The starting design was a nanobody (VHH) of 119 residues, paired with a bacterial NIPSNAP family protein, and it had no well-defined position on that target. Every structure and binding effect described here is a computed best guess, and none was measured.

Target sequence: MKTSDFAPIYPVNGDVPADGTPEFMRKNKMVFDFRVYTFKPGGIPAYMAAAGEVAVPIRKRHGIKLAGWYYGDVGELNQVTHIWAYEDLKHLKEGKEAVAADPEWTGNYIPRVRGLLVAQNTYLMNTAEFGPVPE

Starting nanobody: EVQLVESGGGLVKPGGSLRLSCAASGFILDFYIMAWFRQAPGKEREFVSKIMDEGFTDYADSVKGRFTISRDNAKNSLYLQMNSLRAEDTAVYYCARAKGRSSGRGYIWGQGTLVTVSS

The two are predicted to dock like this:
Amino acid sequence: MKTSDFAPIYPVNGDVPADGTPEFMRKNKMVFDFRVYTFKPGGIPAYMAAAGEVAVPIRKRHGIKLAGWYYGDVGELNQVTHIWAYEDLKHLKEGKEAVAADPEWTGNYIPRVRGLLVAQNTYLMNTAEFGPVPE
Amino acid sequence: EVQLVESGGGLVKPGGSLRLSCAASGFILDFYIMAWFRQAPGKEREFVSKIMDEGFTDYADSVKGRFTISRDNAKNSLYLQMNSLRAEDTAVYYCARAKGRSSGRGYIWGQGTLVTVSS
Repeated sequence: MKTSDFAPIYPVNGDVPADGTPEFMRKNKMVFDFRVYTFKPGGIPAYMAAAGEVAVPIRKRHGIKLAGWYYGDVGELNQVTHIWAYEDLKHLKEGKEAVAADPEWTGNYIPRVRGLLVAQNTYLMNTAEFGPVPE
Repeated sequence: EVQLVESGGGLVKPGGSLRLSCAASGFILDFYIMAWFRQAPGKEREFVSKIMDEGFTDYADSVKGRFTISRDNAKNSLYLQMNSLRAEDTAVYYCARAKGRSSGRGYIWGQGTLVTVSS
């Protein structure tokens, strides 16, 4: 229908981007891979030891930035949330392929964590302009 | 269109081995939780094994140590290596892809491949 029916619905000030996207929803920002893992009871210590010693360094050497890591303290005690930042979807695909091909991933990391994970939920998210980004 | 096509089923003697394959199309297999289920005649479909993103695996107690799930991203294929087969492993085996973020949201199913373990 008419383009006037699609006036910006987010900001009410004069800071609307030229492409019509609200300033806080810029599309060309980093892509965040949110990973929510649920473990067997008692699995988090072994998982986090392996992840910190092996998986985190592997991701970092392939250019993948850690945006956050949290584990359950109250409520869902067997759950870890960890968040990784990529420059775009191309970097995400190439980065995940590089990690999967890393000998330390298959030879060291995976054997240490095999059998610990019960459920895995993942989300690809965009950044908000006011949100933190990893350095 | 999402498709899962199983192959490799057949007749094998107790103690034998088989390798099942599942060719996936219409999606990138490595981005999803993939699983094998089986259904014996007159019984409910039961979980056999799953492989999650980053290569995490899980197995039903009844197959642990005998079955190995794996995948080949270049071929977009899922595999189940079955060793030390027993008569109670006789079933139709289904390749499955999770629909959502957890196993509780259901699966997209292949058509199945029959495995018969008999003398």

Residues are numbered sequentially along each chain, not by an antibody scheme. All mutations were in the binder, and each variant was compared with its parent, the best design at that point.

## Asp53Gln and Glu54Leu

With Asp53Gln and Glu54Leu in place, the nanobody was predicted to bind worse. The pair removed neighbouring negative charges from CDR2. Those acids may have been useful, but neither design docked reliably, and the two effects could not be separated. The parent was retained.

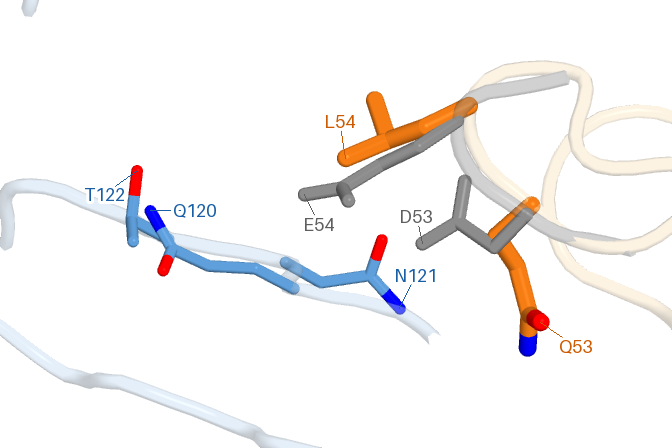
Asp53Gln and Glu54Leu with target Gln120, Asn121 and Thr122, the parent overlaid on the variant's pose, with old side chains gray, new ones orange and target residues blue. Here and below, any dashes link polar atoms that lie close in one sampled model; the discussion ignores those that don't recur across predictions.

## Met52Gln and Phe56Val

Predicted affinity fell after Met52Gln and Phe56Val, and both were discarded. One made a CDR2 side chain polar, and the other replaced an aromatic ring with a short branched group. Lost hydrophobic surface was a possible cause, though no dependable contacts supported it.

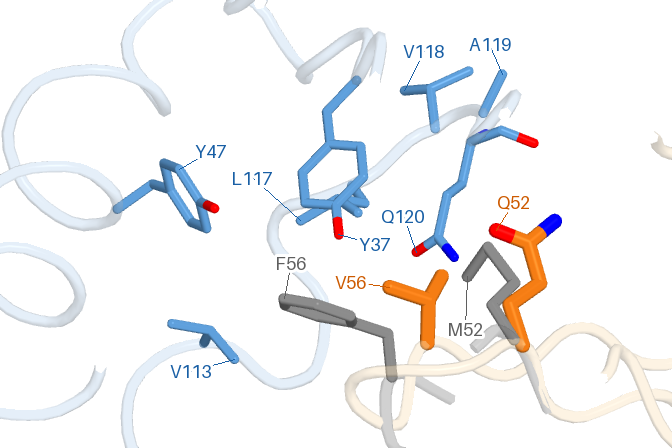
Met52Gln and Phe56Val with target Tyr37, Tyr47, Val113, Leu117 and Gln120.

## Arg101Thr

In the prediction, Arg101Thr made little difference to binding, so the parent stayed. A small polar side chain replaced a long positive one in CDR3, and the binder's placement remained uncertain.

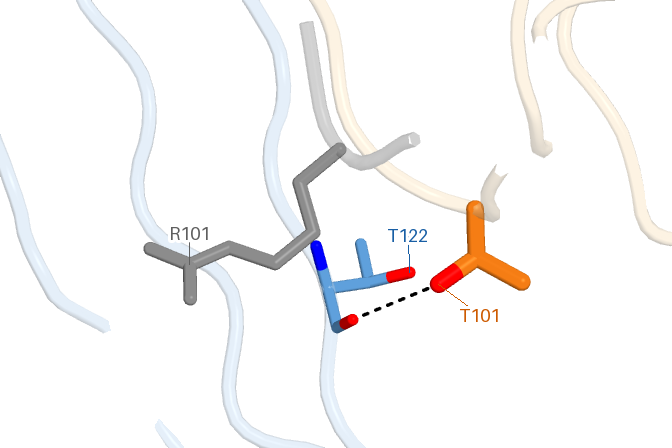
Arg101Thr with target Thr122, the parent overlaid on the variant's pose.

## Asp58His

With Asp58His, the modelled hold on the target was about the same, and the mutation was not kept. No clear binding mode emerged, but this CDR2 acid seemed dispensable at this stage.

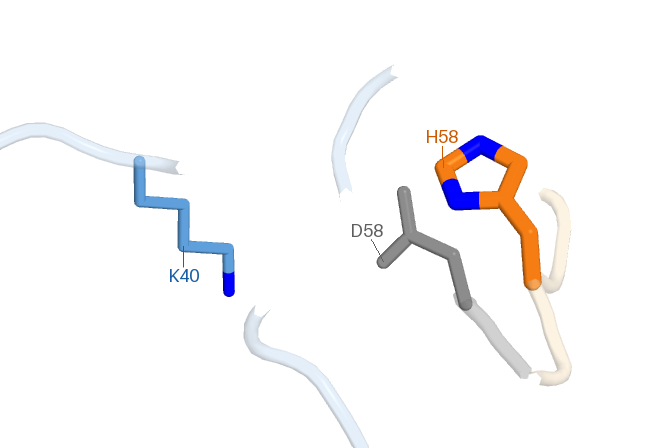
Asp58His with target Lys40.

## Gly55Thr and Phe56Val

Carrying Gly55Thr and Phe56Val, the binder was expected to bind less well, and the parent stood. Threonine could have restricted the CDR2 backbone where glycine allowed freedom, while valine again removed the ring. Without a trustworthy pose, neither could be singled out.

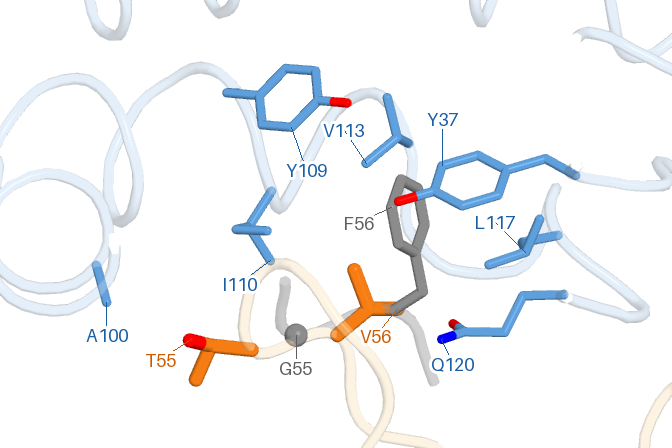
Gly55Thr and Phe56Val with target Tyr37, Tyr109, Ile110, Val113 and Leu117.

## Asp53Ala and Arg101Gly

Computed affinity dropped after Asp53Ala and Arg101Gly, so neither went forward. CDR2 and CDR3 each lost a charged side chain, and glycine may also have made CDR3 more flexible. The docking was too uncertain to explain the result.

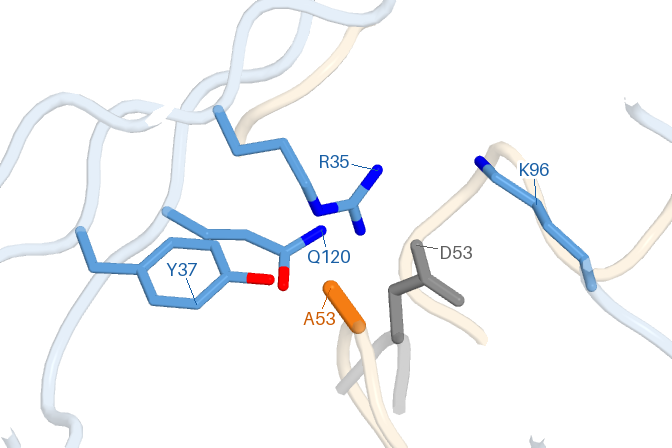
Asp53Ala with target Arg35, Tyr37, Lys96 and Gln120.

## Asp53Trp

Asp53Trp made predicted binding weaker and was dropped. The binder still lacked a settled position, but this variant isolated residue 53, suggesting that a small acid suited this part of CDR2 better than a bulky aromatic.

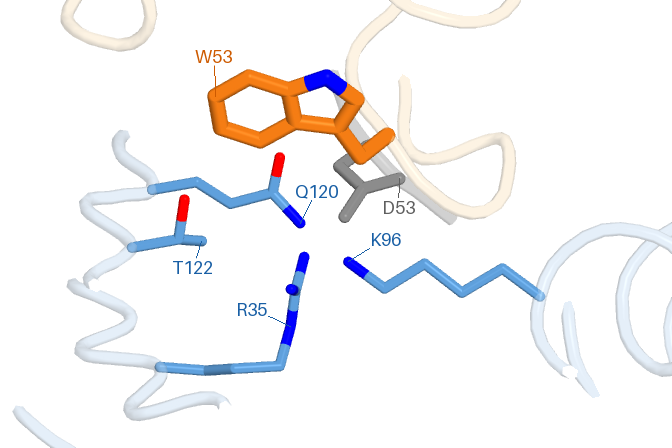
Asp53Trp with target Arg35, Lys96, Gln120 and Thr122.

## Ile33Tyr and Ser102Glu

With Ile33Tyr and Ser102Glu, the computed grip on the target hardly changed. A larger aromatic in CDR1 and a new acid in CDR3 together left the placement unresolved, and the starting design remained the parent.

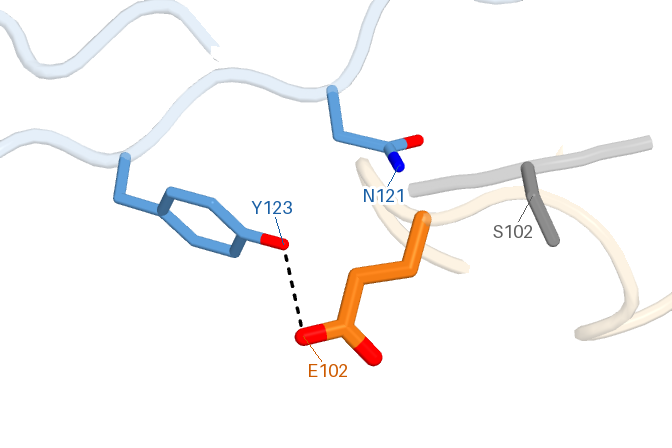
Ser102Glu with target Asn121 and Tyr123.

## Phe56Leu

With Phe56Leu in place, the nanobody was predicted to bind about as well as the parent, which was kept. There were no reliable contacts to compare, but a sizeable aliphatic side chain apparently could stand in for this CDR2 ring.

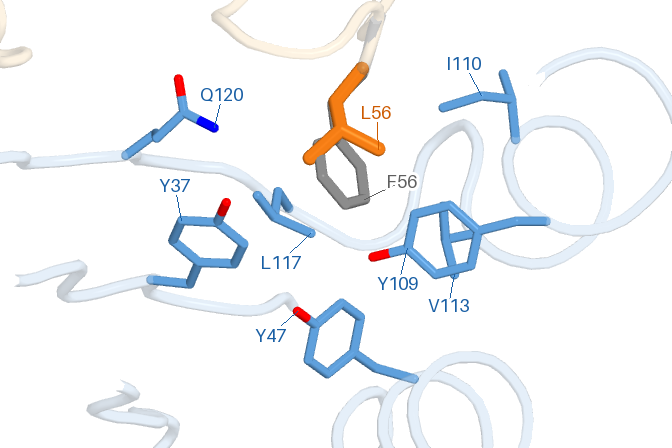
Phe56Leu with target Tyr37, Tyr47, Tyr109, Ile110, Val113 and Leu117.

## Thr57Glu

Predicted affinity improved after Thr57Glu, and this variant became the parent. The binder now took up a definite position. In CDR2, Glu57 lay against target Arg114 and formed a salt bridge with it, while its backbone hydrogen-bonded to that of target Gly115. Glutamate offered reach and negative charge that threonine lacked, and pairing with the arginine plausibly anchored the loop.

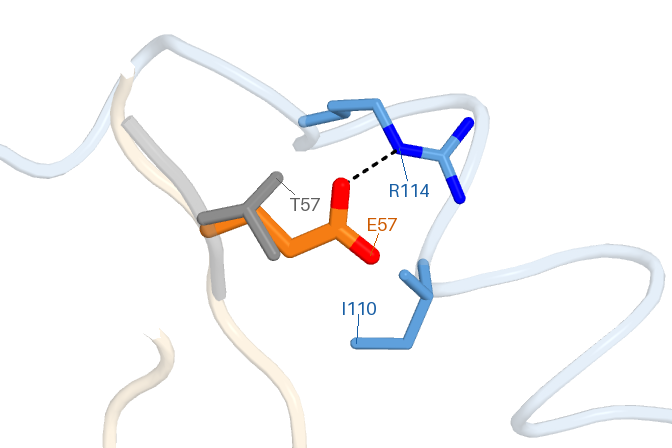
Thr57Glu with target Ile110 and Arg114.

## Gly55Arg and Arg101Gly

Gly55Arg and Arg101Gly weakened binding in the prediction and were rejected. The defined pose was lost as well. In the parent, binder Gly55 only grazed target Ile110. Binder Arg101 formed a salt bridge with target Asp33 and both packed against and hydrogen-bonded to target Thr122, although it sat near the like charge of target Arg35. Removing that side chain, crowding position 55, or both could have unseated the binder.

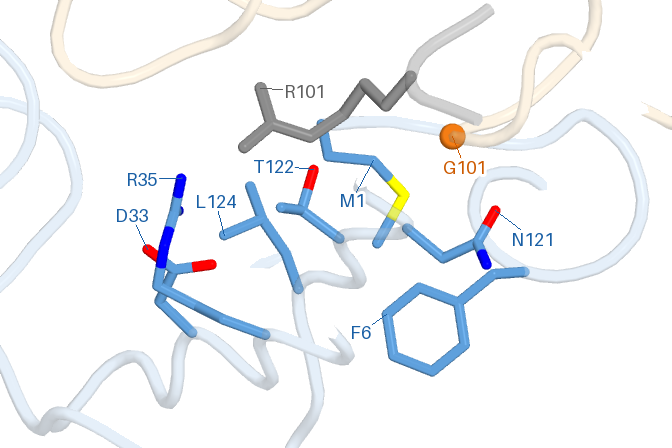
Arg101Gly with target Phe6, Asp33, Arg35, Asn121 and Thr122.

## Ser102Asn

With Ser102Asn, the modelled hold tightened, and the mutation joined Glu57 in the parent. In CDR3, serine had rested against target Asn121. Asparagine kept that contact and added a hydrogen bond to the backbone of target Thr122, perhaps because it reached more easily in this loop arrangement. Elsewhere, binder Tyr59 gained packing against target Arg114, so a broader adjustment may have contributed.

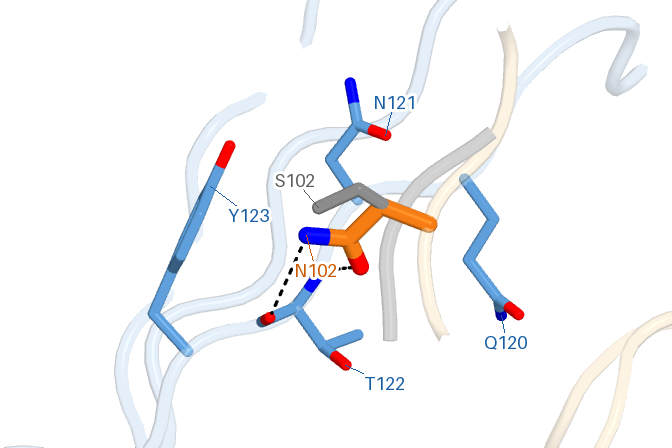
Ser102Asn with target Gln120, Asn121, Thr122 and Tyr123.

## Met52Asn and Arg101Leu

With Met52Asn and Arg101Leu in place, the nanobody was predicted to bind better, and both were carried forward. In CDR2, Met52 had packed against target Leu117 and Gln120, whereas Asn52 hydrogen-bonded to that glutamine. In CDR3, Arg101 had hydrogen-bonded to target Thr122. Leu101 did so through its backbone and also leaned on target Tyr10.

The change spread to CDR1, where Phe31 gained contact with target Lys93 and Lys96, and Ile33 with target Gln120. Meanwhile, binder Asp53 lost a backbone hydrogen bond to target Gln120, and binder Glu54 lost salt bridges to target Arg35 and Lys96. The amide pairing and added packing presumably outweighed these losses, but neither mutation could be credited alone.

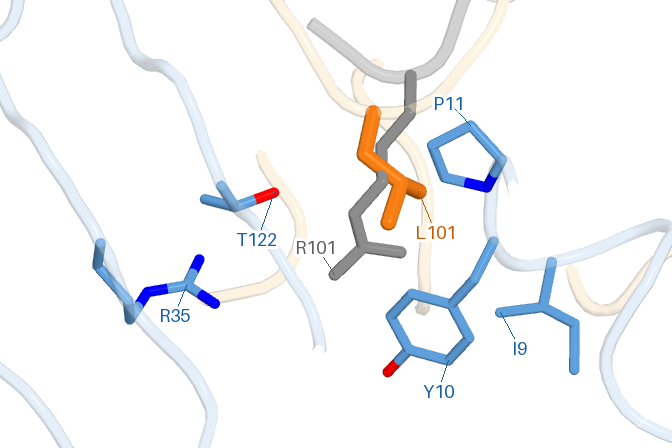
Arg101Leu with target Ile9, Tyr10, Pro11, Arg35 and Thr122.

## Ile28Val

Computed affinity was essentially unchanged after Ile28Val, so the parent stayed. Ile28 in CDR1 had only brushed target Lys93, and the shorter valine made no lasting contact. That marginal interaction evidently contributed little.

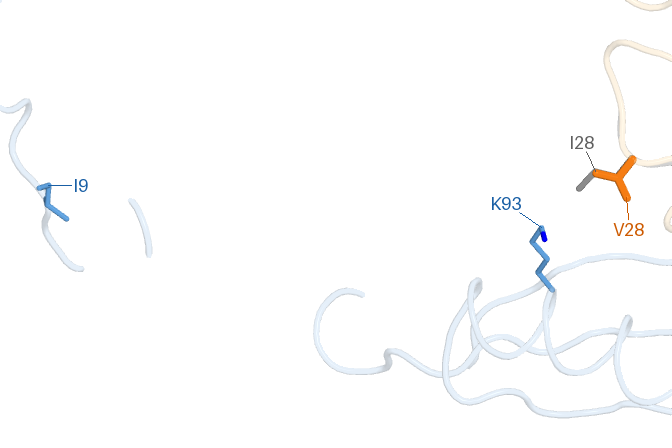
Ile28Val with target Ile9 and Lys93.

## Ile28Thr and Asn102Ser

Ile28Thr and Asn102Ser made predicted binding stronger, and both were adopted. In place of isoleucine's glancing contact with target Lys93, Thr28 sat against target Asp5 and hydrogen-bonded to it through both backbone and side chain. Restored Ser102 kept asparagine's contacts with target Asn121 and the Thr122 backbone, so that hydrogen bond did not require an amide. Threonine resembles valine in shape but carries a hydroxyl, making it the likelier source of the gain, although it was not tested alone.

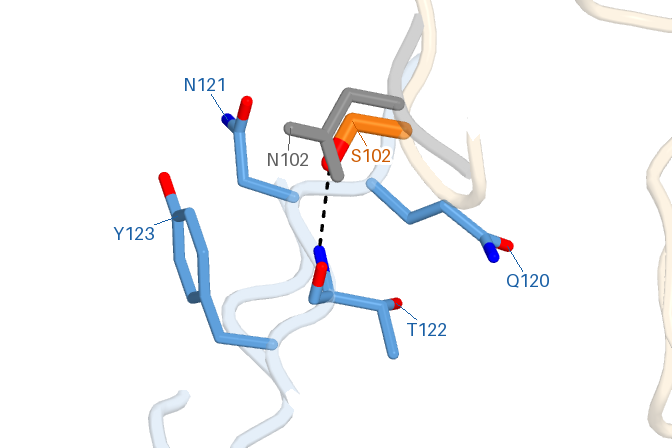
Asn102Ser with target Gln120, Asn121, Thr122 and Tyr123.

## The resulting design

That variant was the best overall, with far better predicted binding than the start and a confidently modelled interface. It carried Ile28Thr, Met52Asn, Thr57Glu and Arg101Leu, with position 102 back at serine.

Final nanobody: EVQLVESGGGLVKPGGSLRLSCAASGFTLDFYIMAWFRQAPGKEREFVSKINDEGFEDYADSVKGRFTISRDNAKNSLYLQMNSLRAEDTAVYYCARAKGLSSGRGYIWGQGTLVTVSS

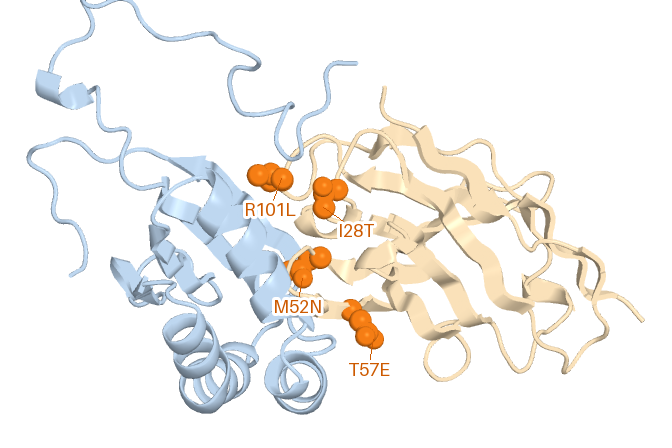
The whole final complex, with the target pale blue, the binder pale orange and the side chains that differ from the start as orange spheres.

## What the target wanted

The predictions favored an acidic CDR2 around a large hydrophobic residue. Binder Glu57, paired with target Arg114, had the clearest support from a single mutation. In the final model, binder Asp53 formed salt bridges with target Arg35 and Lys96, while binder Glu54 paired with target Arg59 and hydrogen-bonded to target Tyr37. Binder Phe56 nestled among target Tyr37, Tyr47, Tyr109, Ile110, Val113 and Leu117.

Along the target strand from Val118 to Thr122, the models favored compact hydrogen-bonding residues at binder positions 52, 102 and 103, though 103 was never varied. Near the target's N-terminus, they favored nonpolar packing and a small hydroxyl group: binder Leu101 ended up against target Phe6 and Ile9, binder Phe31 also met target Phe6, and binder Thr28 engaged target Asp5.

The predictions argued against a bulky aromatic at binder position 53. Less certainly, because these came only in paired mutations, they also disfavored stripping the acids from 53 and 54, replacing Gly55, shrinking Phe56 to valine and placing glycine at 101.